# Recognizing a cyanobacterial low-complexity protein with a helical minibinder

The target is a low-complexity protein from Cyanobacteriota, or possibly one domain of it. The binding site spans strands and neighboring loops, where hydrophobic and aromatic side chains lie among polar and charged ones.

Target sequence: MKLTHAAVLALFTPLLWLSPAKAENPDHVQQLLETRACMGCDLSGADLSQHHLIGADLRNADLSGANLTEANLEGADLTGANLEGANLTDAFLNQASLHEANLVDVNFTRASLIEVDVTRADMQDLTITEATIYNTQIGVGGLAPEPGEDVEF

Starting minibinder, 69 residues: QLEELFARIDAKRRKAERGATPAERRRLRRIRMKRIQQILRKAASGGRLTDGEIFFLEQNADILAEEAQ

Predicted structure:
């Protein structure tokens, strides 16, 4: 019994229905999830929500517009990363480095920013509603705030 | 009040770990051990620990005890 050409195409088509919400370079997403290292990768627009990216090496990665909601980025190195327009709602960035990162238009709603290095980060149009911030100098692009400061908008 | 802040920090930490696999928990332990060692080196060089650093050591007392061995 032969499958028709339409049946053969239908068998291949389900692979094409994988969500296009993944990064434009899905090999980079897979590399990150398997190795925790994706330095300089193109992860723009990636759906990384709820992933455990603990200690990940993301230096100079393009994470612009990425969905990092509820991601665990504890101890991650995001030095020089582009996070413009990324959604970090409910994300956990304790002990992470955002040194020299592009944080323009980032949503940190309810994020945890405990002892995060944000020196020289570009910070415009941030959302930090209900974020838990400690020893992290949000809004000035420099030194961490004094202990006990809790910033909410 | 620092106590309320630290309680909120601990609650968020526990939420972040929910559903972590054993491999992920080992990775968390390594990250936290590295931070413990950094804090202890600061103290050994004469630096004063912040309240947040002290809280971190207290929350990871099990790891701290292993480091002392």
């Amino acid at each position: 019994m032969k499958l028709t050409h339409a049946a053969v195409l239908a068998l291949f088509t389900p692979l094409l229905w994988l969500s296009p919400a993944k990064a434009e370079n899905p090999d980079h997403v897979q590399q990150l999830l398997e190795t925790r290292a994706c330095m300089g990768c193109d992860l723009s627009g990636a759906d990384l929500s709820q992933h455990h990216l603990i200690g990940a090496d993301l230096r100079n990665a393009d994470l612009s517009g990425a969905n990092l909601t509820e991601a665990n980025l504890e101890g991650a190195d995001l030095t020089g990363a582009n996070l413009e327009g990324a959604n970090l709602t409910d994300a956990f960035l304790n002990q992470a480095s955002l040194h020299e990162a592009n944080l323009v238009d980032v949503n940190f709603t309810r994020a945890s920013l405990i002892e995060v290095d944000v020196t020289r980060a570009d910070m415009q149009d941030l959302t930090i509603t209900e974020a838990t911030i400690y020893n992290t100098q949000i809004g000035v692009g420099g030194l961490a705030p004094e202990p006990g400061e809790d910033v909410e908008f | 009040q620092l106590e309320e802040l630290f309680a909120r920090i601990d609650a968020k930490r526990r939420k972040a770990e929910r559903g972590a696999t054993p491999a992920e928990r080992r990775r968390l332990r390594r990250i936290r051990m590295k931070r413990i060692q950094q804090i202890l080196r600061k103290a050994a060089s004469g630096g004063r620990l912040t309240d947040g650093e002290i809280f971190f050591l207290e929350q990871n007392a099990d790891i701290l005890a292993e480091e002392a061995q």

The structures and binding changes described here are computed, and none is measured. Each variant is built on the best design so far, called the current lead, and compared with it.

## F6H

If you make F6H in this binder, predicted binding to the target stays about the same. In helix 1, F6 rests against the target's Y134, whereas histidine hydrogen-bonds to it. The polar contact appears to be an even trade for the nonpolar one, and the starting design remains the current lead.

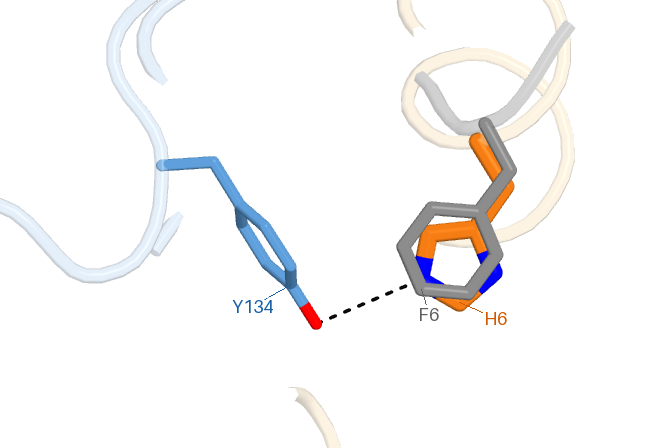
F6H beside the target's Y134, with the old side chain gray, the new one orange and target residues blue. These views use one predicted model apiece and draw its polar contacts as dashes; the text follows the consensus of the predictions, so the two can differ.

## F56Y

The modelled interface after F56Y is plausibly more stable. In helix 3, F56 only grazes the target's Q95. Tyrosine lies against that glutamine and hydrogen-bonds to it, so the added hydroxyl probably gives the ring a useful hold on a polar neighbor. This variant becomes the current lead.

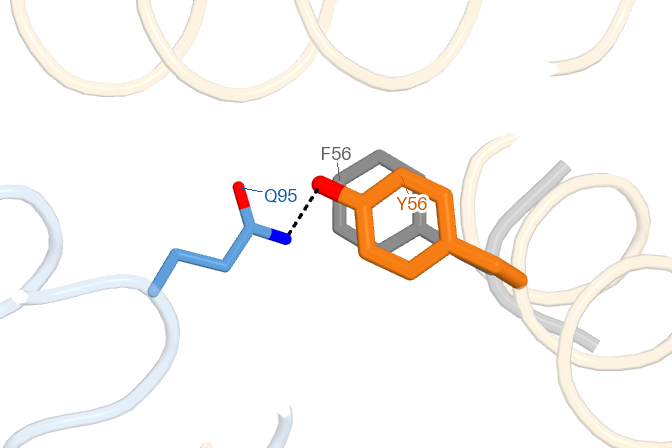
F56Y with the target's Q95.

## A16F

The predicted effect of A16F on binding is strongly negative. In helix 1, A16 nestles against the target's F92 while its backbone hydrogen-bonds to H52 and N72. The variant has no reliable bound structure, which suggests that so close an approach leaves no room for a ring. The mutation is dropped.

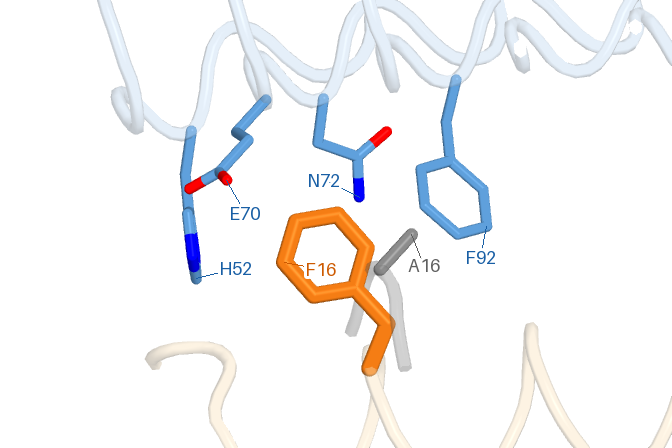
A16F among the target's H52, E70, N72 and F92.

## R13V and E24L

If you make R13V and E24L together, predicted binding falls sharply. R13 in helix 1 leans on the target's F92. E24 in helix 2 forms a salt bridge with the target's R36, hydrogen-bonds to H52 and touches I54. The variant cannot be placed with confidence. Leucine cannot supply those polar bonds, but either mutation could be responsible, and neither is kept.

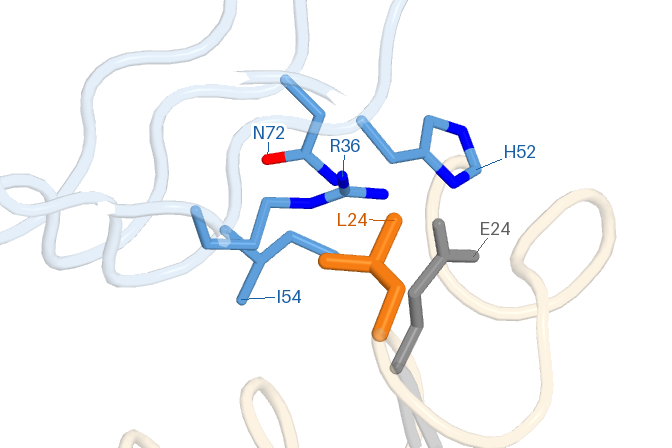
E24L near the target's R36, H52, I54 and N72, with the variant laid onto the earlier design's pose.

## F6Y

The modelled interface after F6Y is plausibly less stable. Tyrosine only brushes the target's Y134, where phenylalanine sits against it, and a new hydrogen bond from the binder's R27 to the backbone of the target's I54 does not compensate. Since histidine is tolerated here, poorer ring placement is a likelier cause than polarity. F6 stays.

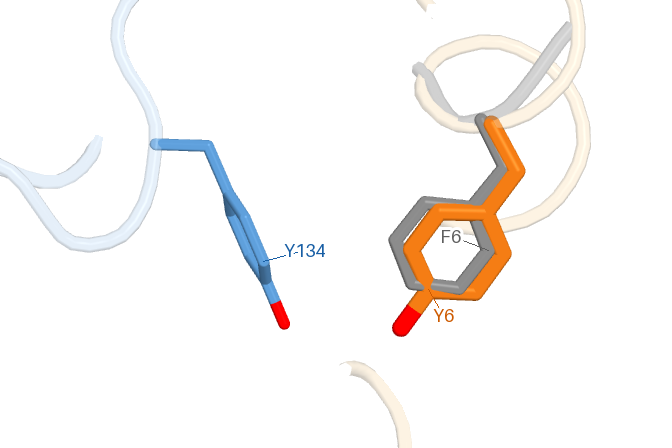
F6Y beside the target's Y134.

## L5F and E17K

The predicted effect of L5F with E17K is strongly negative. Both lie in helix 1, where L5 contacts the target's Y134 and E17 skims N72. No dependable binding arrangement emerges. Added bulk, reversed charge or both may be at fault, and the pair is discarded.

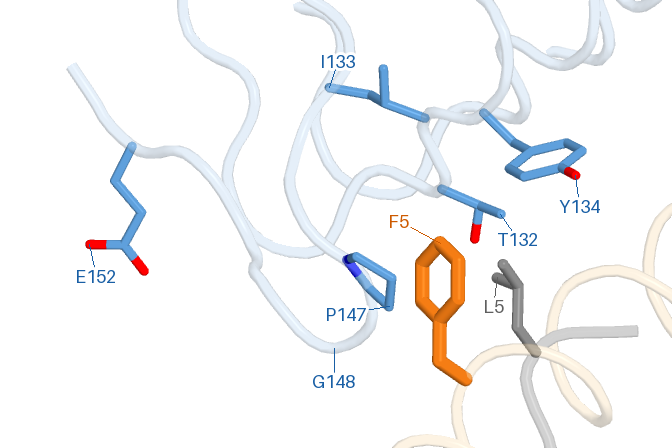
L5F among the target's T132, I133, Y134, P147, G148 and E152.

## E24A

If you make E24A, predicted binding drops steeply. Alanine removes the carboxylate that pairs with the target's R36 and hydrogen-bonds to H52, along with most of the side chain touching I54. The binder's placement becomes uncertain. This single mutation points to position 24 as an anchor, and the current lead keeps its glutamate.

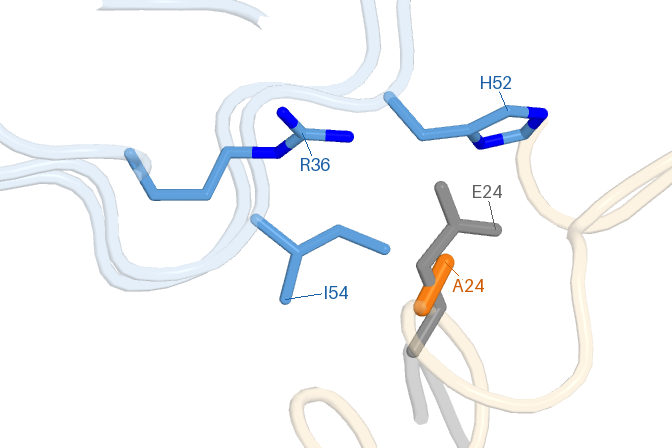
E24A with the target's R36, H52 and I54.

## K12R and R32K

The modelled interface after K12R and R32K is plausibly much less stable. K12 in helix 1 lies along the target's F92 and T132 and hydrogen-bonds to the backbone of R110. R32 in helix 2 forms a salt bridge with the target's E74. Both mutations preserve charge, yet no convincing complex results. Reach or bonding geometry may matter at one or both positions, and neither change is retained.

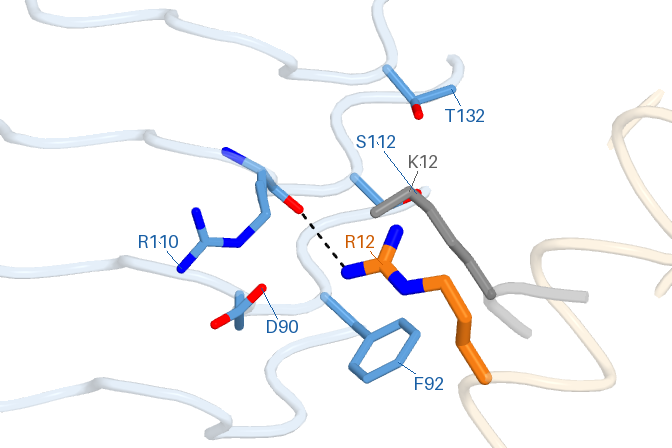
K12R among the target's D90, F92, R110, S112 and T132.

## I31V and G52L

The predicted effect of I31V with G52L is positive. In helix 2, I31 touches the target's I54 and G75, while valine touches I54 and E74. In helix 3, G52 offers a backbone hydrogen bond to the target's Y134, which leucine trades for side-chain contact with I114, E115, Y134 and N135.

Elsewhere, the binder's R8 and K12 reach the target's T132 and S112, respectively, while L28 leaves E74 and Y56 leaves Q95. The binder's E53 also approaches the like-charged E115. Leucine's broader coverage is an attractive explanation for the gain, but neither mutation is tested alone. Both enter the current lead.

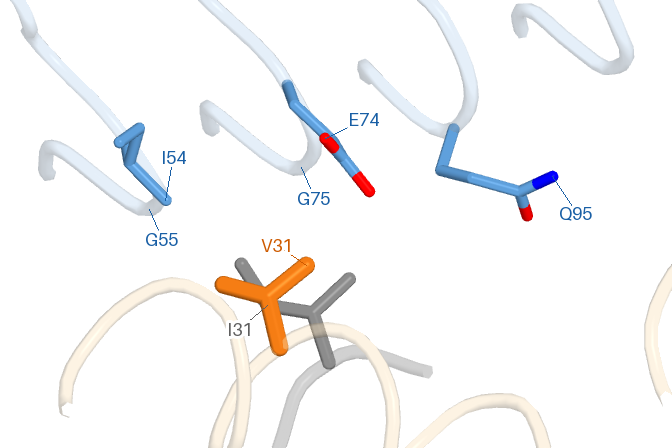
I31V among the target's I54, G55, E74, G75 and Q95.

## E58K

If you make E58K, predicted binding goes up. Neither glutamate nor lysine at this helix 3 position makes lasting contact with the target, so the contacts do not explain the gain. A more positive binder may suit this acid-rich target, though that is conjecture. K58 is carried forward.

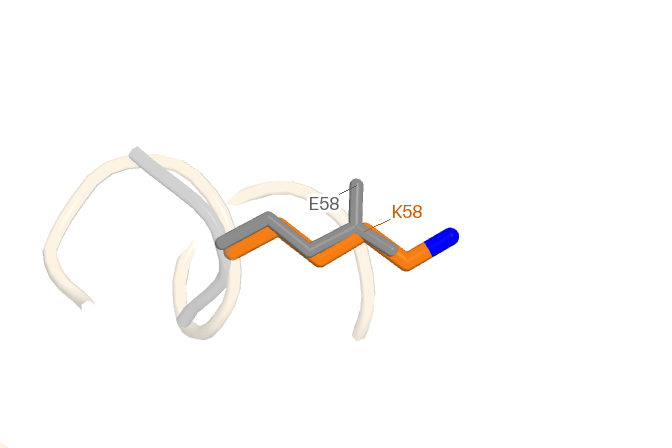
E58K, with no target residue close enough to be drawn.

## R8N and E24T

The modelled interface after R8N and E24T is plausibly far less stable. In the current lead, R8 in helix 1 forms a salt bridge with the target's D150, and E24 forms one with R36. Both replacements are neutral, and no trustworthy bound structure is found. The earlier E24A result makes the lost acid a suspect, although R8N may contribute. Both are set aside.

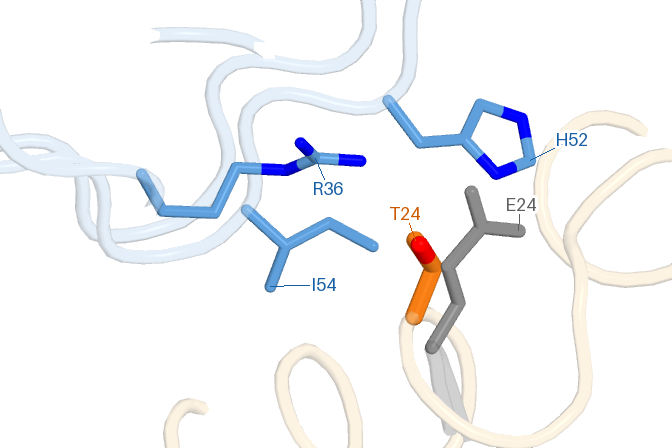
E24T near the target's R36, H52 and I54, with the variant laid onto the earlier design's pose.

## R8E

The predicted effect of R8E is roughly neutral. The salt bridge to the target's D150 disappears, but glutamate touches and hydrogen-bonds to T132, to which the binder's K12 also gains a hydrogen bond. That bridge thus seems replaceable, which strengthens the suspicion against E24T in the previous variant. The current lead keeps R8.

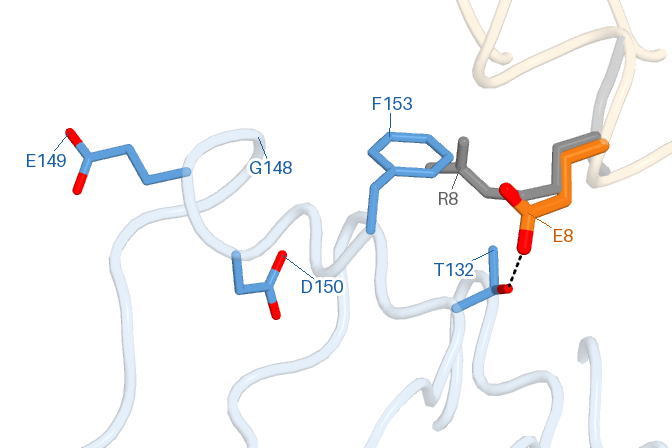
R8E among the target's T132, G148, E149, D150 and F153.

## F6W and A16E

If you make F6W and A16E together, predicted binding declines steeply. The first puts a larger ring beside the target's Y134, and the second puts a longer, charged side chain beside F92. The binder has no well-defined position on the target. Crowding at position 16 would agree with A16F, but the tryptophan cannot be excluded as a cause. Neither is adopted.

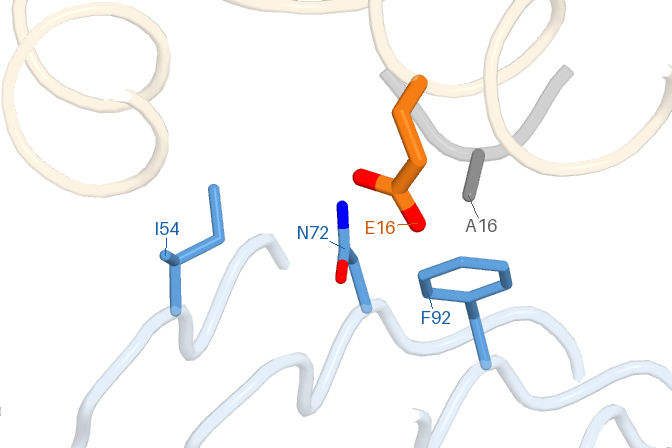
A16E near the target's I54, N72 and F92, with the variant laid onto the earlier design's pose.

## E17L

The modelled interface after E17L is plausibly much less stable. Glutamate and leucine alike make only glancing contact with the target's H52 and N72. The binder's E24 loses its hydrogen bond to H52, while its R18 gains a backbone bond to H52, its L28 meets E74 and its V31 meets I54. These mixed shifts do not readily explain so large a loss. E17 stays.

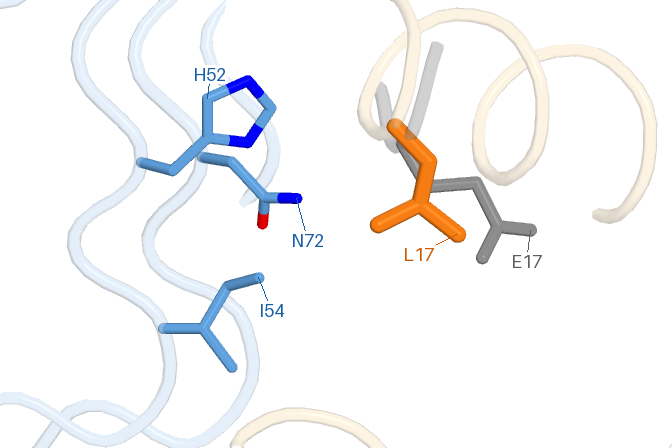
E17L with the target's H52, I54 and N72.

## E24D

The predicted effect of E24D is positive. Aspartate keeps the salt bridge to the target's R36 and lies against both H52 and I54, although it gives up glutamate's hydrogen bond to H52. A backbone bond to H52 also passes from the binder's A16 to its R18. Alongside the alanine, leucine and threonine variants, this suggests that the negative charge matters more than the side-chain bond to histidine. This variant becomes the current lead.

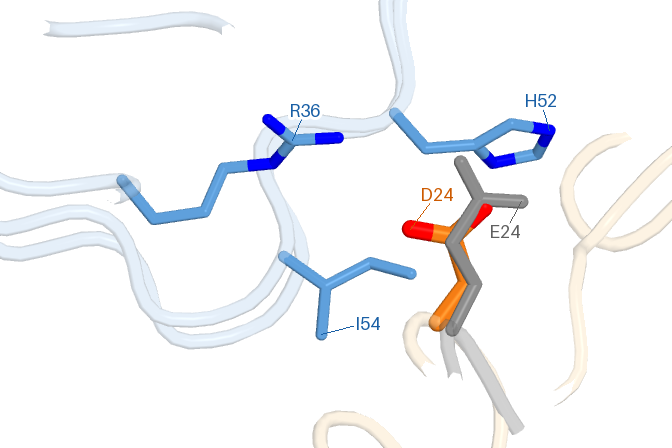
E24D with the target's R36, H52 and I54.

## L5Q and K12W

If you make L5Q and K12W together, predicted binding goes down sharply. Glutamine abandons leucine's contact with the target's Y134. Tryptophan spreads over the target's D90, F92, R110 and S112, but lacks lysine's contact with T132 and its hydrogen bond to the R110 backbone. The binder's F6 meets Y134, while its D24 leaves I54. Broad contact apparently cannot offset these losses, though the mutations' shares are unknown. Both are dropped.

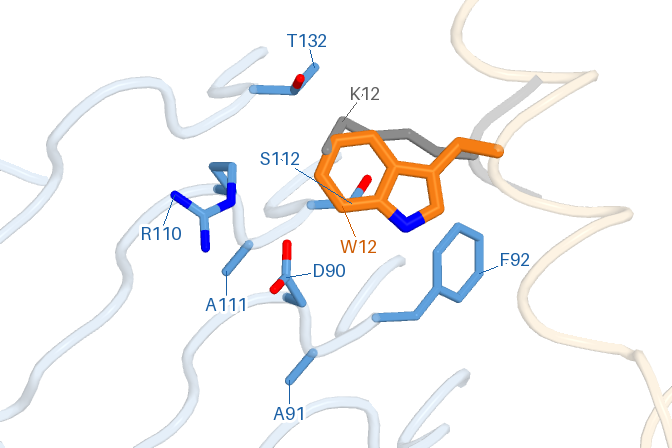
K12W among the target's D90, A91, F92, R110, A111, S112 and T132.

## The resulting design

The best design carries E24D, I31V, G52L, F56Y and E58K. It is predicted to bind far better than the starting design, and its interface is modelled with confidence.

Final sequence: QLEELFARIDAKRRKAERGATPADRRRLRRVRMKRIQQILRKAASGGRLTDLEIFYLKQNADILAEEAQ

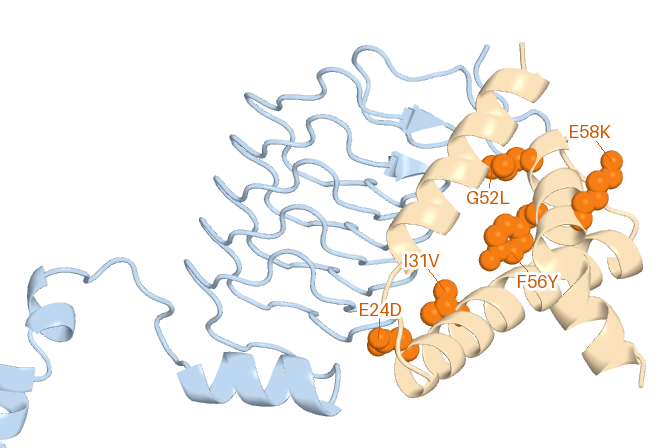
The final complex, with the target pale blue, the binder pale orange and side chains that differ from the start shown as orange spheres.

## What this target wants from a binder

The predictions favor an acid at binder position 24, preferably aspartate, facing the target's R36. Helix 2 also holds aliphatic residues at 28 and 31 against the target's loops, while its R32 and R35 pair with the target's E74 and E115.

At the target's I114 and Y134, the favored design places the binder's aliphatic L2, L5, I9 and L52, the last supported only jointly with V31. Around the target's F92, the predictions favor a small residue at binder position 16 and the retention of K12, although that lysine is never changed alone. Y56 and K58 each improve predicted binding when introduced, yet neither has a steady contact in the final complex.

Binder position 8 tolerates either charge, and position 6 accepts phenylalanine or histidine. The predictions argue against removing the acid at 24, adding bulk at 16, and placing tyrosine at 6 or leucine at 17.